Side-chain swaps in an antibody against a Clp ATPase C-terminal domain

The starting design is an antibody Fv that sits across helices and loops of a Clp ATPase C-terminal domain-containing protein from Actinomycetes. All structures and binding effects here are computed; none are measured.

Target: MRITLTVTDTARSWLADAGYDPVFGARPLRRLVQTAIGDPLTRELLAGTVRDGDNVLVDVTPNQHGLAVRKA

Starting design: VH: EVQLVESGGGLVQPGGSLRLSCAASGFTGPLPKMNWVRQAPGKGLEWVGFIRSKGLGDTTEYSTSVKGRFTISRDNSKNTLYLQMNSLRAEDTAVYYCARERGFDAFAFWGQGTLVTVSS VL: DIQMTQSPSSLSASVGDRVTITCRASSSVSSVHWYQQKPGKAPKLLIYDTDFLASGVPSRFSGSGSGTDYTLTISSLQPEDFATYYCQQSSSTPYTFGQGTKLEIK

In silico complex, binder last:
């Protein structure tokens, strides 16, 4: 499966606030990335709104409580 | 070395106002999401609110007990966090800590606290 | 708001004992953090995101749980572990702490 992810500057800021800090090591980082990006992406794939070959935008939600994944 | 130092606590009458400061040092780059947490004497911890990083527009969220009375702000040029407390009540008496989130919104860095006493 | 309820509220134990403190959320949370606080001091982060040890925390501390039920375990209690322990959720605002568990030496 090939999906291209584009992460906005605001989404990068959100990840930094949520604790994306390499000092904590790779294991906590992988869990954060899975819950914040991986799980929403999986939901969009299962729903058929994102498909193999799509360009996908990762951006912060309007209420800033998480990230949203959308077809670009 | 990361350090957080609160100041500005003191004695104030009910209905009064007070502004707390939290000086952050040992950080490189802009301050991340920052929190205020308080602890009434002999009681547990209570989250007061946070301010998000500049990259998220310095937006704030508050606990229901303080919303509308307290305002969190920051001066990024000074790496200083503020808590403006208005319409103070006896139940606002507490030690106030500033705390930095690092790793999953866990509070990894805490200041020493500053005591606010609201009493007639 | 998500309420966090710790059990027990206080506990007496001897050096060397295995101690378990539980934390129950009023609705499902993604993870829980644990803090230790000694009198007159700021809280210290012990465990974050349910089961990761914070820097410098001894391996006798561990965390586990999911959904609404979480635990902090001290496998062999040491004299320096007498403190008050708090759990905290950050899955939704307002962030909330448990009421605390005071651990005393027997």
């Amino acid at each position: 499966m090939r999906i291209t992810l584009t992460v906005t500057d605001t989404a990068r800021s959100w990840l930094a606030d949520a604790g994306y800090d390499p000092v904590f090591g790779a294991r906590p980082l992988r869990r954060l990335v899975q819950t914040a990006i991986g799980d929403p992406l999986t939901r969009e794939l299962l729903a058929g709104t994102v498909r193999d070959g799509d360009n996908v935008l990762v951006d912060v939600t309007p209420n800033q409580h998480g990230l949203a994944v959308r077809k670009a | 070395e990361v350090q957080l130092v609160e100041s500005g606590g003191g004695l104030v009458q009910p209905g009064g106002s007070l502004r707390l400061s939290c000086a952050a040092s040992g950080f490189t780059g802009p301050l991340p999401k920052m929190n205020w947490v308080r602890q009434a004497p002999g009681k547990g911890l209570e989250w007061v609110g946070f301010i998000r990083s500049k990259g998220l527009g310095d937006t704030t969220e508050y606990s229901t007990s303080v919303k509308g009375r307290f305002t969190i702000s920051r001066d990024n040029s000074k790496n200083t966090l503020y808590l403006q407390m208005n319409s103070l009540r006896a139940e606002d008496t507490a030690v106030y800590y500033c705390a930095r989130e690092r790793g999953f919104d866990a509070f990894a860095f805490w200041g020493q606290g500053t005591l606010v006493t609201v009493s007639s | 708001d998500i309420q966090m309820t710790q059990s027990p509220s206080s506990l007496s134990a001897s050096v060397g004992d295995r101690v378990t403190i539980t934390c129950r959320a009023s609705s499902s949370v993604s993870s829980v953090h644990w803090y230790q606080q000694k009198p007159g001091k700021a809280p210290k982060l012990l465990i974050y995101d349910t089961d990761f040890l914070a820097s410098g925390v001894p391996s006798r501390f561990s965390g586990s749980g999911s959904g609404t039920d979480y635990t902090l375990t001290i496998s062999s209690l040491q004299p320096e572990d007498f403190a008050t322990y708090y759990c905290q959720q950050s899955s939704s605002t307002p962030y909330t702490f448990g009421q605390g568990t005071k651990l005393e030496i027997k």

Numbering runs sequentially along each chain. Binder residues are marked VH or VL, and unmarked residues are the target's. CDR-H2 spans helical Asp17 and loop residue Gln64, CDR-H3 lies along Ala18, Phe24 and Pro28, and CDR-L2 meets helical Arg31. Each design is compared with the template, the best design so far.

Design 1. VH Leu56, in CDR-H2, packs on Ser13, Trp14 and Asp17 and makes a backbone hydrogen bond to Gln64. Is binding enhanced by VH Leu56Ile? Prediction: no, diminished. No reliable pose emerges. Branching next to the backbone may fit this helix face less well than leucine's shape.

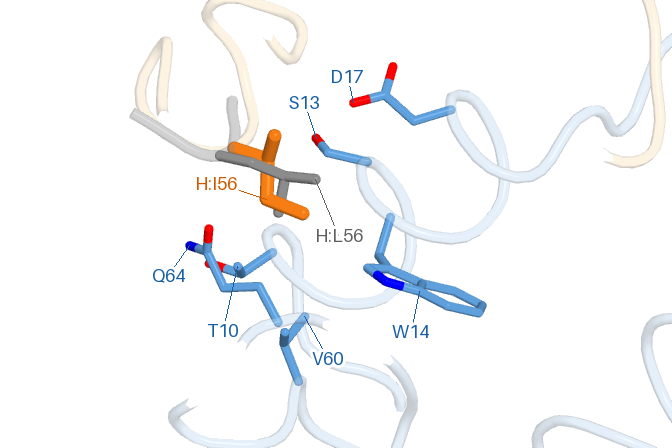
VH Leu56Ile near Ser13, Trp14, Asp17 and Gln64, with the old side chain gray, the new one orange and target residues blue. The close-ups each come from a single predicted structure, whose polar contacts are dashed; the text goes by what most predictions agree on, which may be fewer bonds.

Design 2. VH Thr59, in CDR-H2, hydrogen-bonds to Gln64 and rests against it. Would VH Thr59Gln bind any differently from the template? Prediction: yes, far more weakly. Its placement is uncertain, but glutamine's longer reach may overshoot a partner that a short hydroxyl meets comfortably.

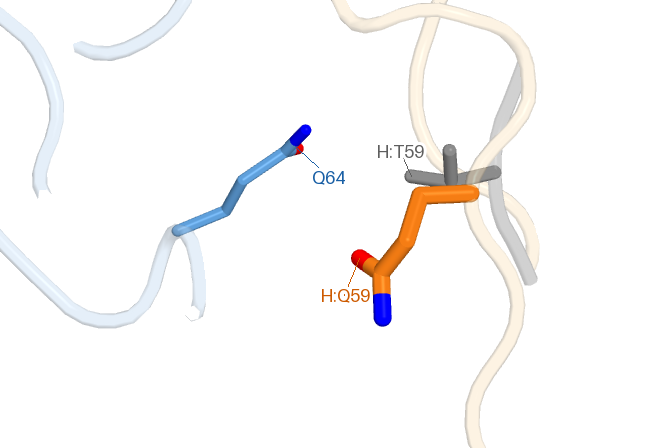
VH Thr59Gln beside Gln64.

Design 3. VH Arg52, in CDR-H2, also hydrogen-bonds to and packs on Gln64. If built, would VH Arg52Thr beat the template at binding? Prediction: probably not; it would fall far short. The model finds no convincing pose. Threonine is presumably too short to replace arginine's contacts.

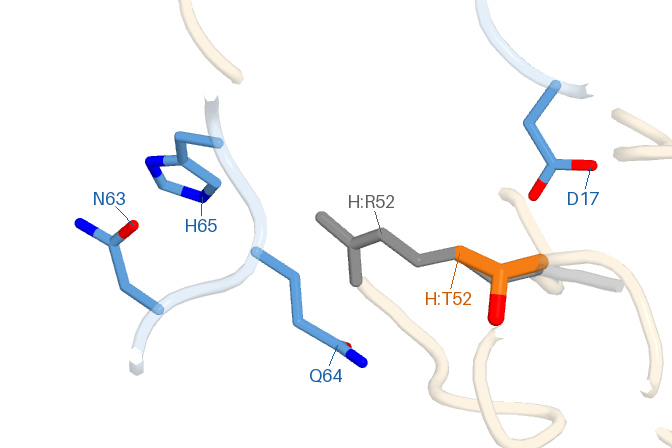
VH Arg52Thr, overlaid on the template's pose, near Asn63, Gln64 and His65.

Design 4. VH Ser53 hydrogen-bonds to Asp17, and VH Leu56 lies on the same helix. VH Phe104 contacts Ala18, Pro28 and Leu32, while VL Phe52 covers Arg27, Pro28 and Arg31. Does VH Ser53Gly/Leu56Trp/Phe104Trp with VL Phe52Asp enhance binding? Prediction: no, it is greatly diminished. The pose is unresolved. A lost hydroxyl, two bulkier side chains and a ring traded for a charge could each contribute.

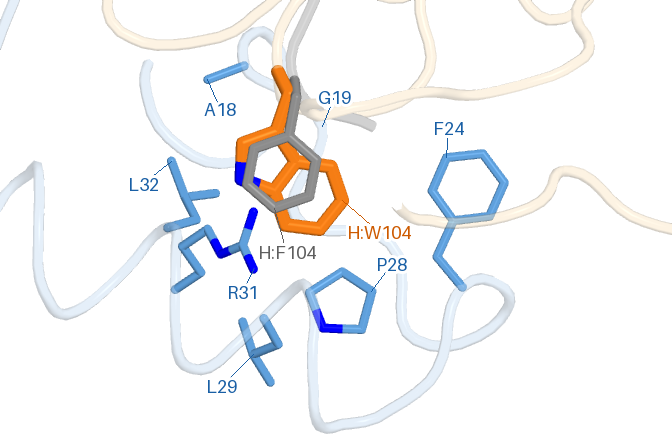
VH Phe104Trp, overlaid on the template's pose, near Ala18, Pro28, Arg31 and Leu32.

Design 5. VH Gly103, in CDR-H3, grazes Ala18, Gly19 and Phe24. Would VH Gly103Leu change binding? Prediction: no, essentially not. The leucine packs on Phe24, and VH Leu56 picks up Thr10. There seems to be room for a side chain, though these added contacts bring no clear benefit.

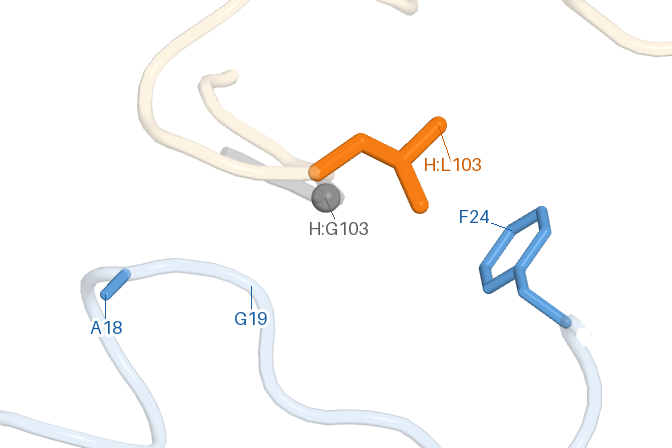
VH Gly103Leu near Ala18, Gly19 and Phe24.

Design 6. VH Asp105, in CDR-H3, only brushes Asp17 and Ala18. Would VH Asp105Phe outdo the template at binding? Prediction: most likely, yes. The ring packs on Trp14, Asp17 and Ala18, its backbone hydrogen-bonds to that of Ala18, and VH Leu56 reaches Thr10. Covering nonpolar surface while removing a negative charge near Asp17 plausibly explains the gain. This becomes the template.

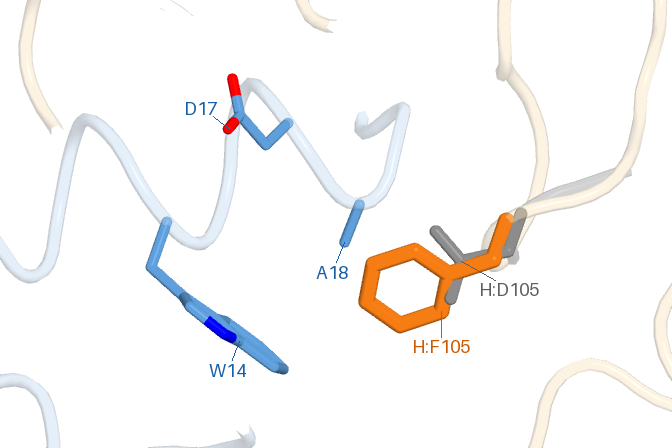
VH Asp105Phe beside Trp14, Asp17 and Ala18.

Design 7. VH Asp58 (CDR-H2) and VL Tyr95 (CDR-L3) make no steady target contact. VH Gly103 now shares a backbone hydrogen bond with Gly19, and VH Phe105 covers Trp14, Asp17 and Ala18. Is binding enhanced by VH Asp58Tyr/Gly103Phe/Phe105Asp with VL Tyr95Trp? Prediction: no, diminished. VH Phe103 packs on Phe24 and bonds to the Ala18 and Gly19 backbones, but VH Asp105 hardly reaches the helix. The other two new residues stay off the target. Undoing the previous gain is the likeliest cause, though it is not isolated here.

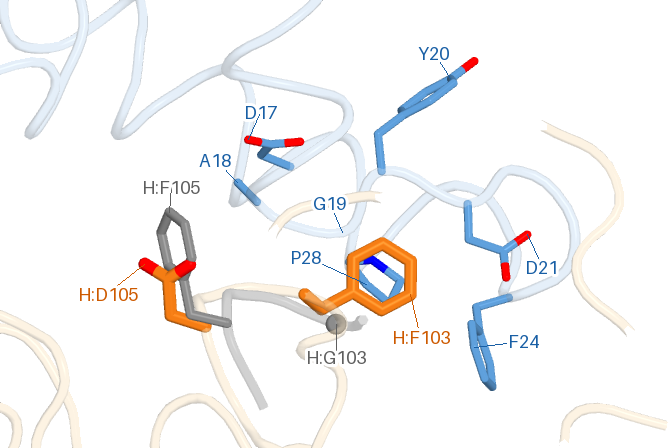
VH Gly103Phe/Phe105Asp near Asp17, Ala18, Gly19 and Phe24.

Design 8. VH Gly55, in CDR-H2, lightly touches Thr10 and Ser13. Would VH Gly55Ser bind differently from the template? Prediction: yes, more weakly. The serine hydrogen-bonds to Ser13 and VH Arg52 gains a bond to the Gln64 backbone, yet VH Leu56 loses Thr10. The loop may need glycine's flexibility or small size more than extra hydrogen bonds.

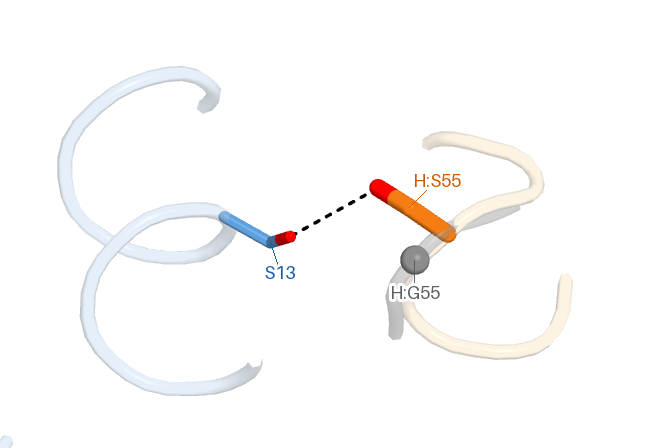
VH Gly55Ser beside Ser13.

Design 9. VH Phe105 lies against Trp14, Asp17 and Ala18. If built, would VH Phe105Tyr beat the template at binding? Prediction: probably not; it would fall short. Tyrosine keeps only the Ala18 packing and backbone bond, and VH Phe104 loses a contact it had gained with Arg31. The added hydroxyl probably keeps the ring from settling against Trp14.

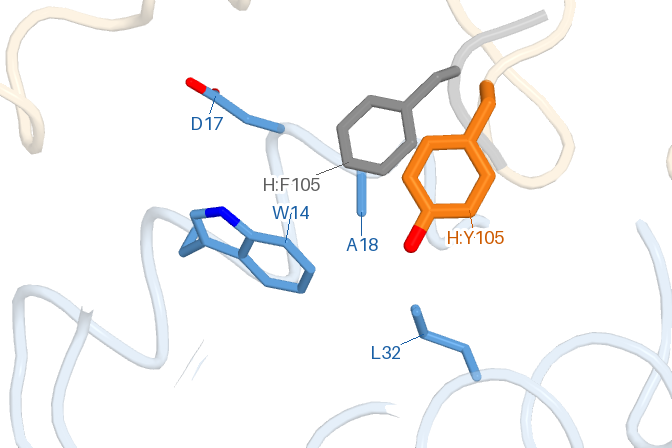
VH Phe105Tyr near Trp14, Asp17, Ala18 and Leu32.

Design 10. VL Tyr48, a framework residue, packs on Phe24. Is binding enhanced by VL Tyr48Gly? Prediction: no, greatly diminished. No dependable pose results. Removing the ring likely leaves a gap beside Phe24 and may loosen neighbouring CDR-L2.

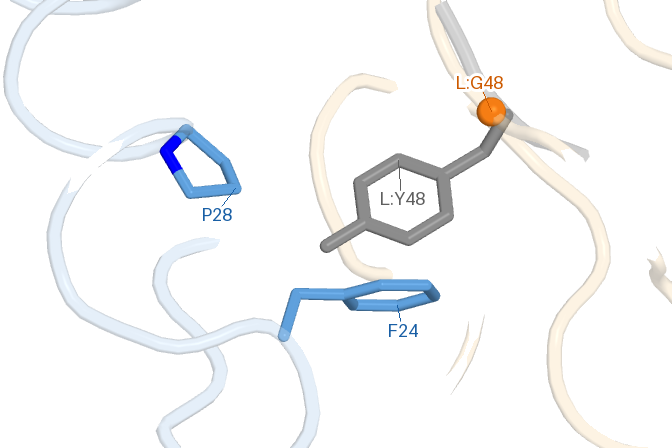
VL Tyr48Gly near Phe24 and Pro28.

Design 11. VL Thr93, in CDR-L3, just skims His65. Would VL Thr93Arg alter binding? Prediction: yes, it binds far more weakly. The arginine hydrogen-bonds to His65 and packs on it, so the contacts do not explain the drop.

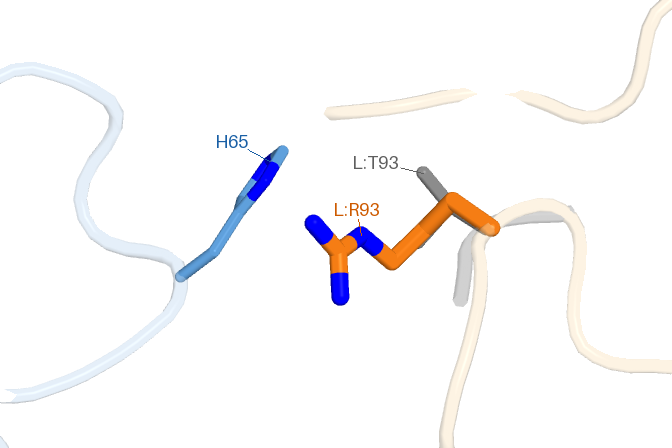
VL Thr93Arg beside His65.

Design 12. VH Ser53 holds Asp17, VH Leu56 spans the helix from Thr10 to Asp17, VH Thr59 holds Gln64, and VH Phe104 contacts Ala18, Pro28, Arg31 and Leu32. Would VH Ser53Ala/Leu56Val/Thr59Asn/Phe104His outdo the template at binding? Prediction: probably not; it would trail far behind. The complex cannot be placed with confidence. Lost hydroxyls and reduced hydrophobic surface may all matter, and no single swap can be blamed.

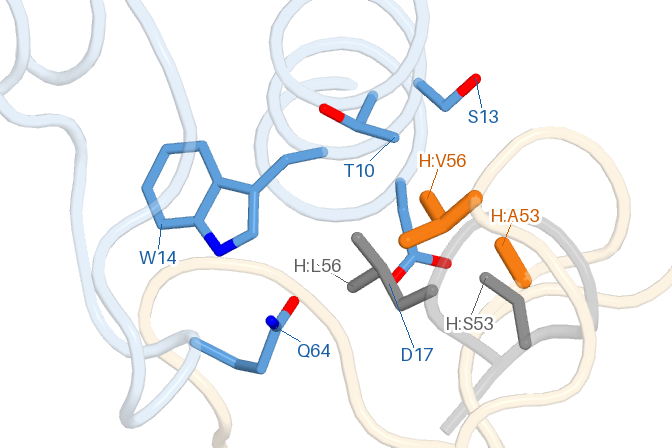
VH Ser53Ala/Leu56Val near Thr10, Ser13, Trp14, Asp17 and Gln64.

Design 13. VH Arg52 and VH Ser53 bond to Gln64 and Asp17 respectively, and VH Gly55 sits close to Thr10 and Ser13. VH Arg102, in CDR-H3, packs on Phe24 and Asp21 and forms a salt bridge with the latter. Does VH Arg52Tyr/Ser53Arg/Gly55Asn/Arg102Trp enhance binding? Prediction: no, it is greatly diminished. No trustworthy pose appears. Crowding in CDR-H2 and loss of the salt bridge are both plausible causes.

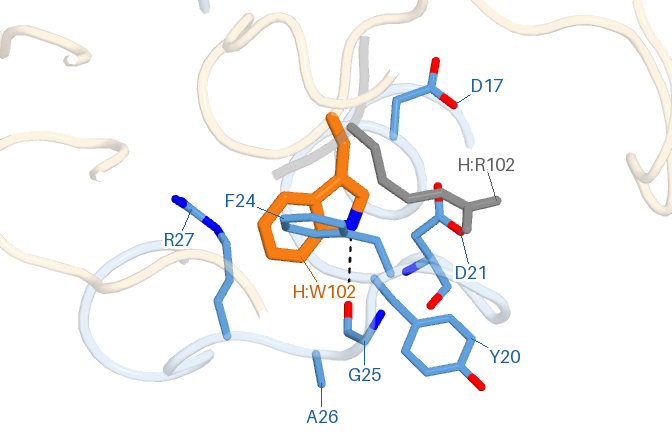
VH Arg102Trp near Asp21, Phe24 and Arg27.

Design 14. In CDR-H3, VH Glu101 grazes Asp17 and Gly19, VH Arg102 engages Asp21 and Phe24, and VH Gly103 bonds to the Gly19 backbone. VL Tyr95 has no lasting target contact. Would VH Glu101Ser/Arg102Lys/Gly103Phe with VL Tyr95Trp bind differently from the template? Prediction: yes, more strongly. VH Phe103 packs on Phe24, VH Lys102 makes only glancing contacts, and VH Ser101 and VL Trp95 make no steady ones. Framework VH Glu61 adds packing on His65, while VH Phe105 loses its Ala18 backbone bond. Aromatic packing and one less negative charge near Asp17 may help, but credit belongs to the set, which becomes the template.

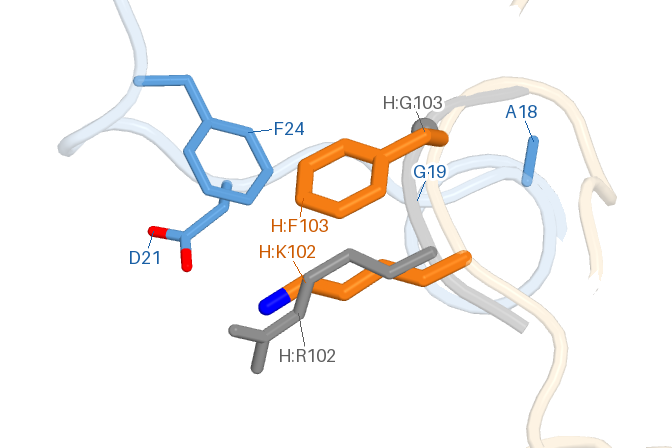
VH Arg102Lys/Gly103Phe near Ala18, Gly19, Asp21 and Phe24.

Design 15. VL Ser90, in CDR-L3, has no steady contact with the target. If built, would VL Ser90Tyr beat the template at binding? Prediction: most likely, yes. The tyrosine also stays off the target, but VH Phe105 regains its Ala18 backbone bond, while VH Glu61 stops packing on His65. The effect may be indirect, perhaps through support of CDR-H3. The swap is kept.

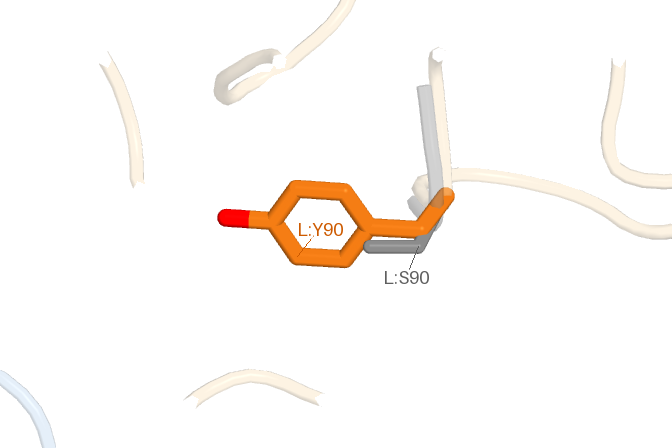
VL Ser90Tyr, with no target residue close enough to be drawn.

Design 15 is the best overall, predicted to bind far better than the start, with a confidently modelled interface. It carries VH Glu101Ser/Arg102Lys/Gly103Phe/Asp105Phe and VL Ser90Tyr/Tyr95Trp.

Final design: VH: EVQLVESGGGLVQPGGSLRLSCAASGFTGPLPKMNWVRQAPGKGLEWVGFIRSKGLGDTTEYSTSVKGRFTISRDNSKNTLYLQMNSLRAEDTAVYYCARSKFFFAFAFWGQGTLVTVSS VL: DIQMTQSPSSLSASVGDRVTITCRASSSVSSVHWYQQKPGKAPKLLIYDTDFLASGVPSRFSGSGSGTDYTLTISSLQPEDFATYYCQQYSSTPWTFGQGTKLEIK

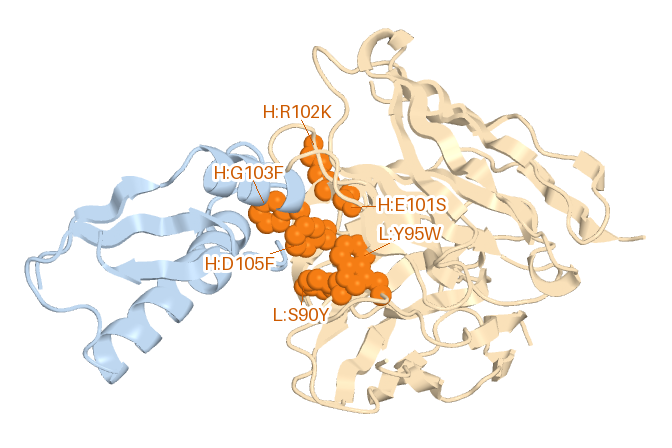
The whole final complex, with the target pale blue, the binder pale orange and side chains that differ from the start as orange spheres.

Against this target, the predictions favor an aromatic CDR-H3. VH Phe105, preferred over aspartate or tyrosine, covers Trp14, Asp17 and Ala18. VH Phe104 covers Pro28, Arg31 and Leu32, and VH Phe103 meets Phe24, though its separate benefit is unproven. VH Lys102 supplies a positive charge, forming a salt bridge with Asp21 in the final model.

In CDR-H2 they favor the original side chains: long VH Arg52 and short, polar VH Thr59 on Gln64, the VH Ser53 hydroxyl on Asp17, and VH Gly55 and Leu56 along the helix. They also favor the ring of VL Tyr48, which ends up on Pro28, and tyrosine at VL 90, away from the target. The final model keeps VL Phe52 on Arg27, Pro28 and Arg31, and acidic VL Asp49 and Asp51 paired with Arg31.

The predictions argue against reshaping CDR-H2, stripping away interface rings or putting arginine at VL 93. An extra hydrogen bond or packing contact is not enough by itself to expect tighter binding.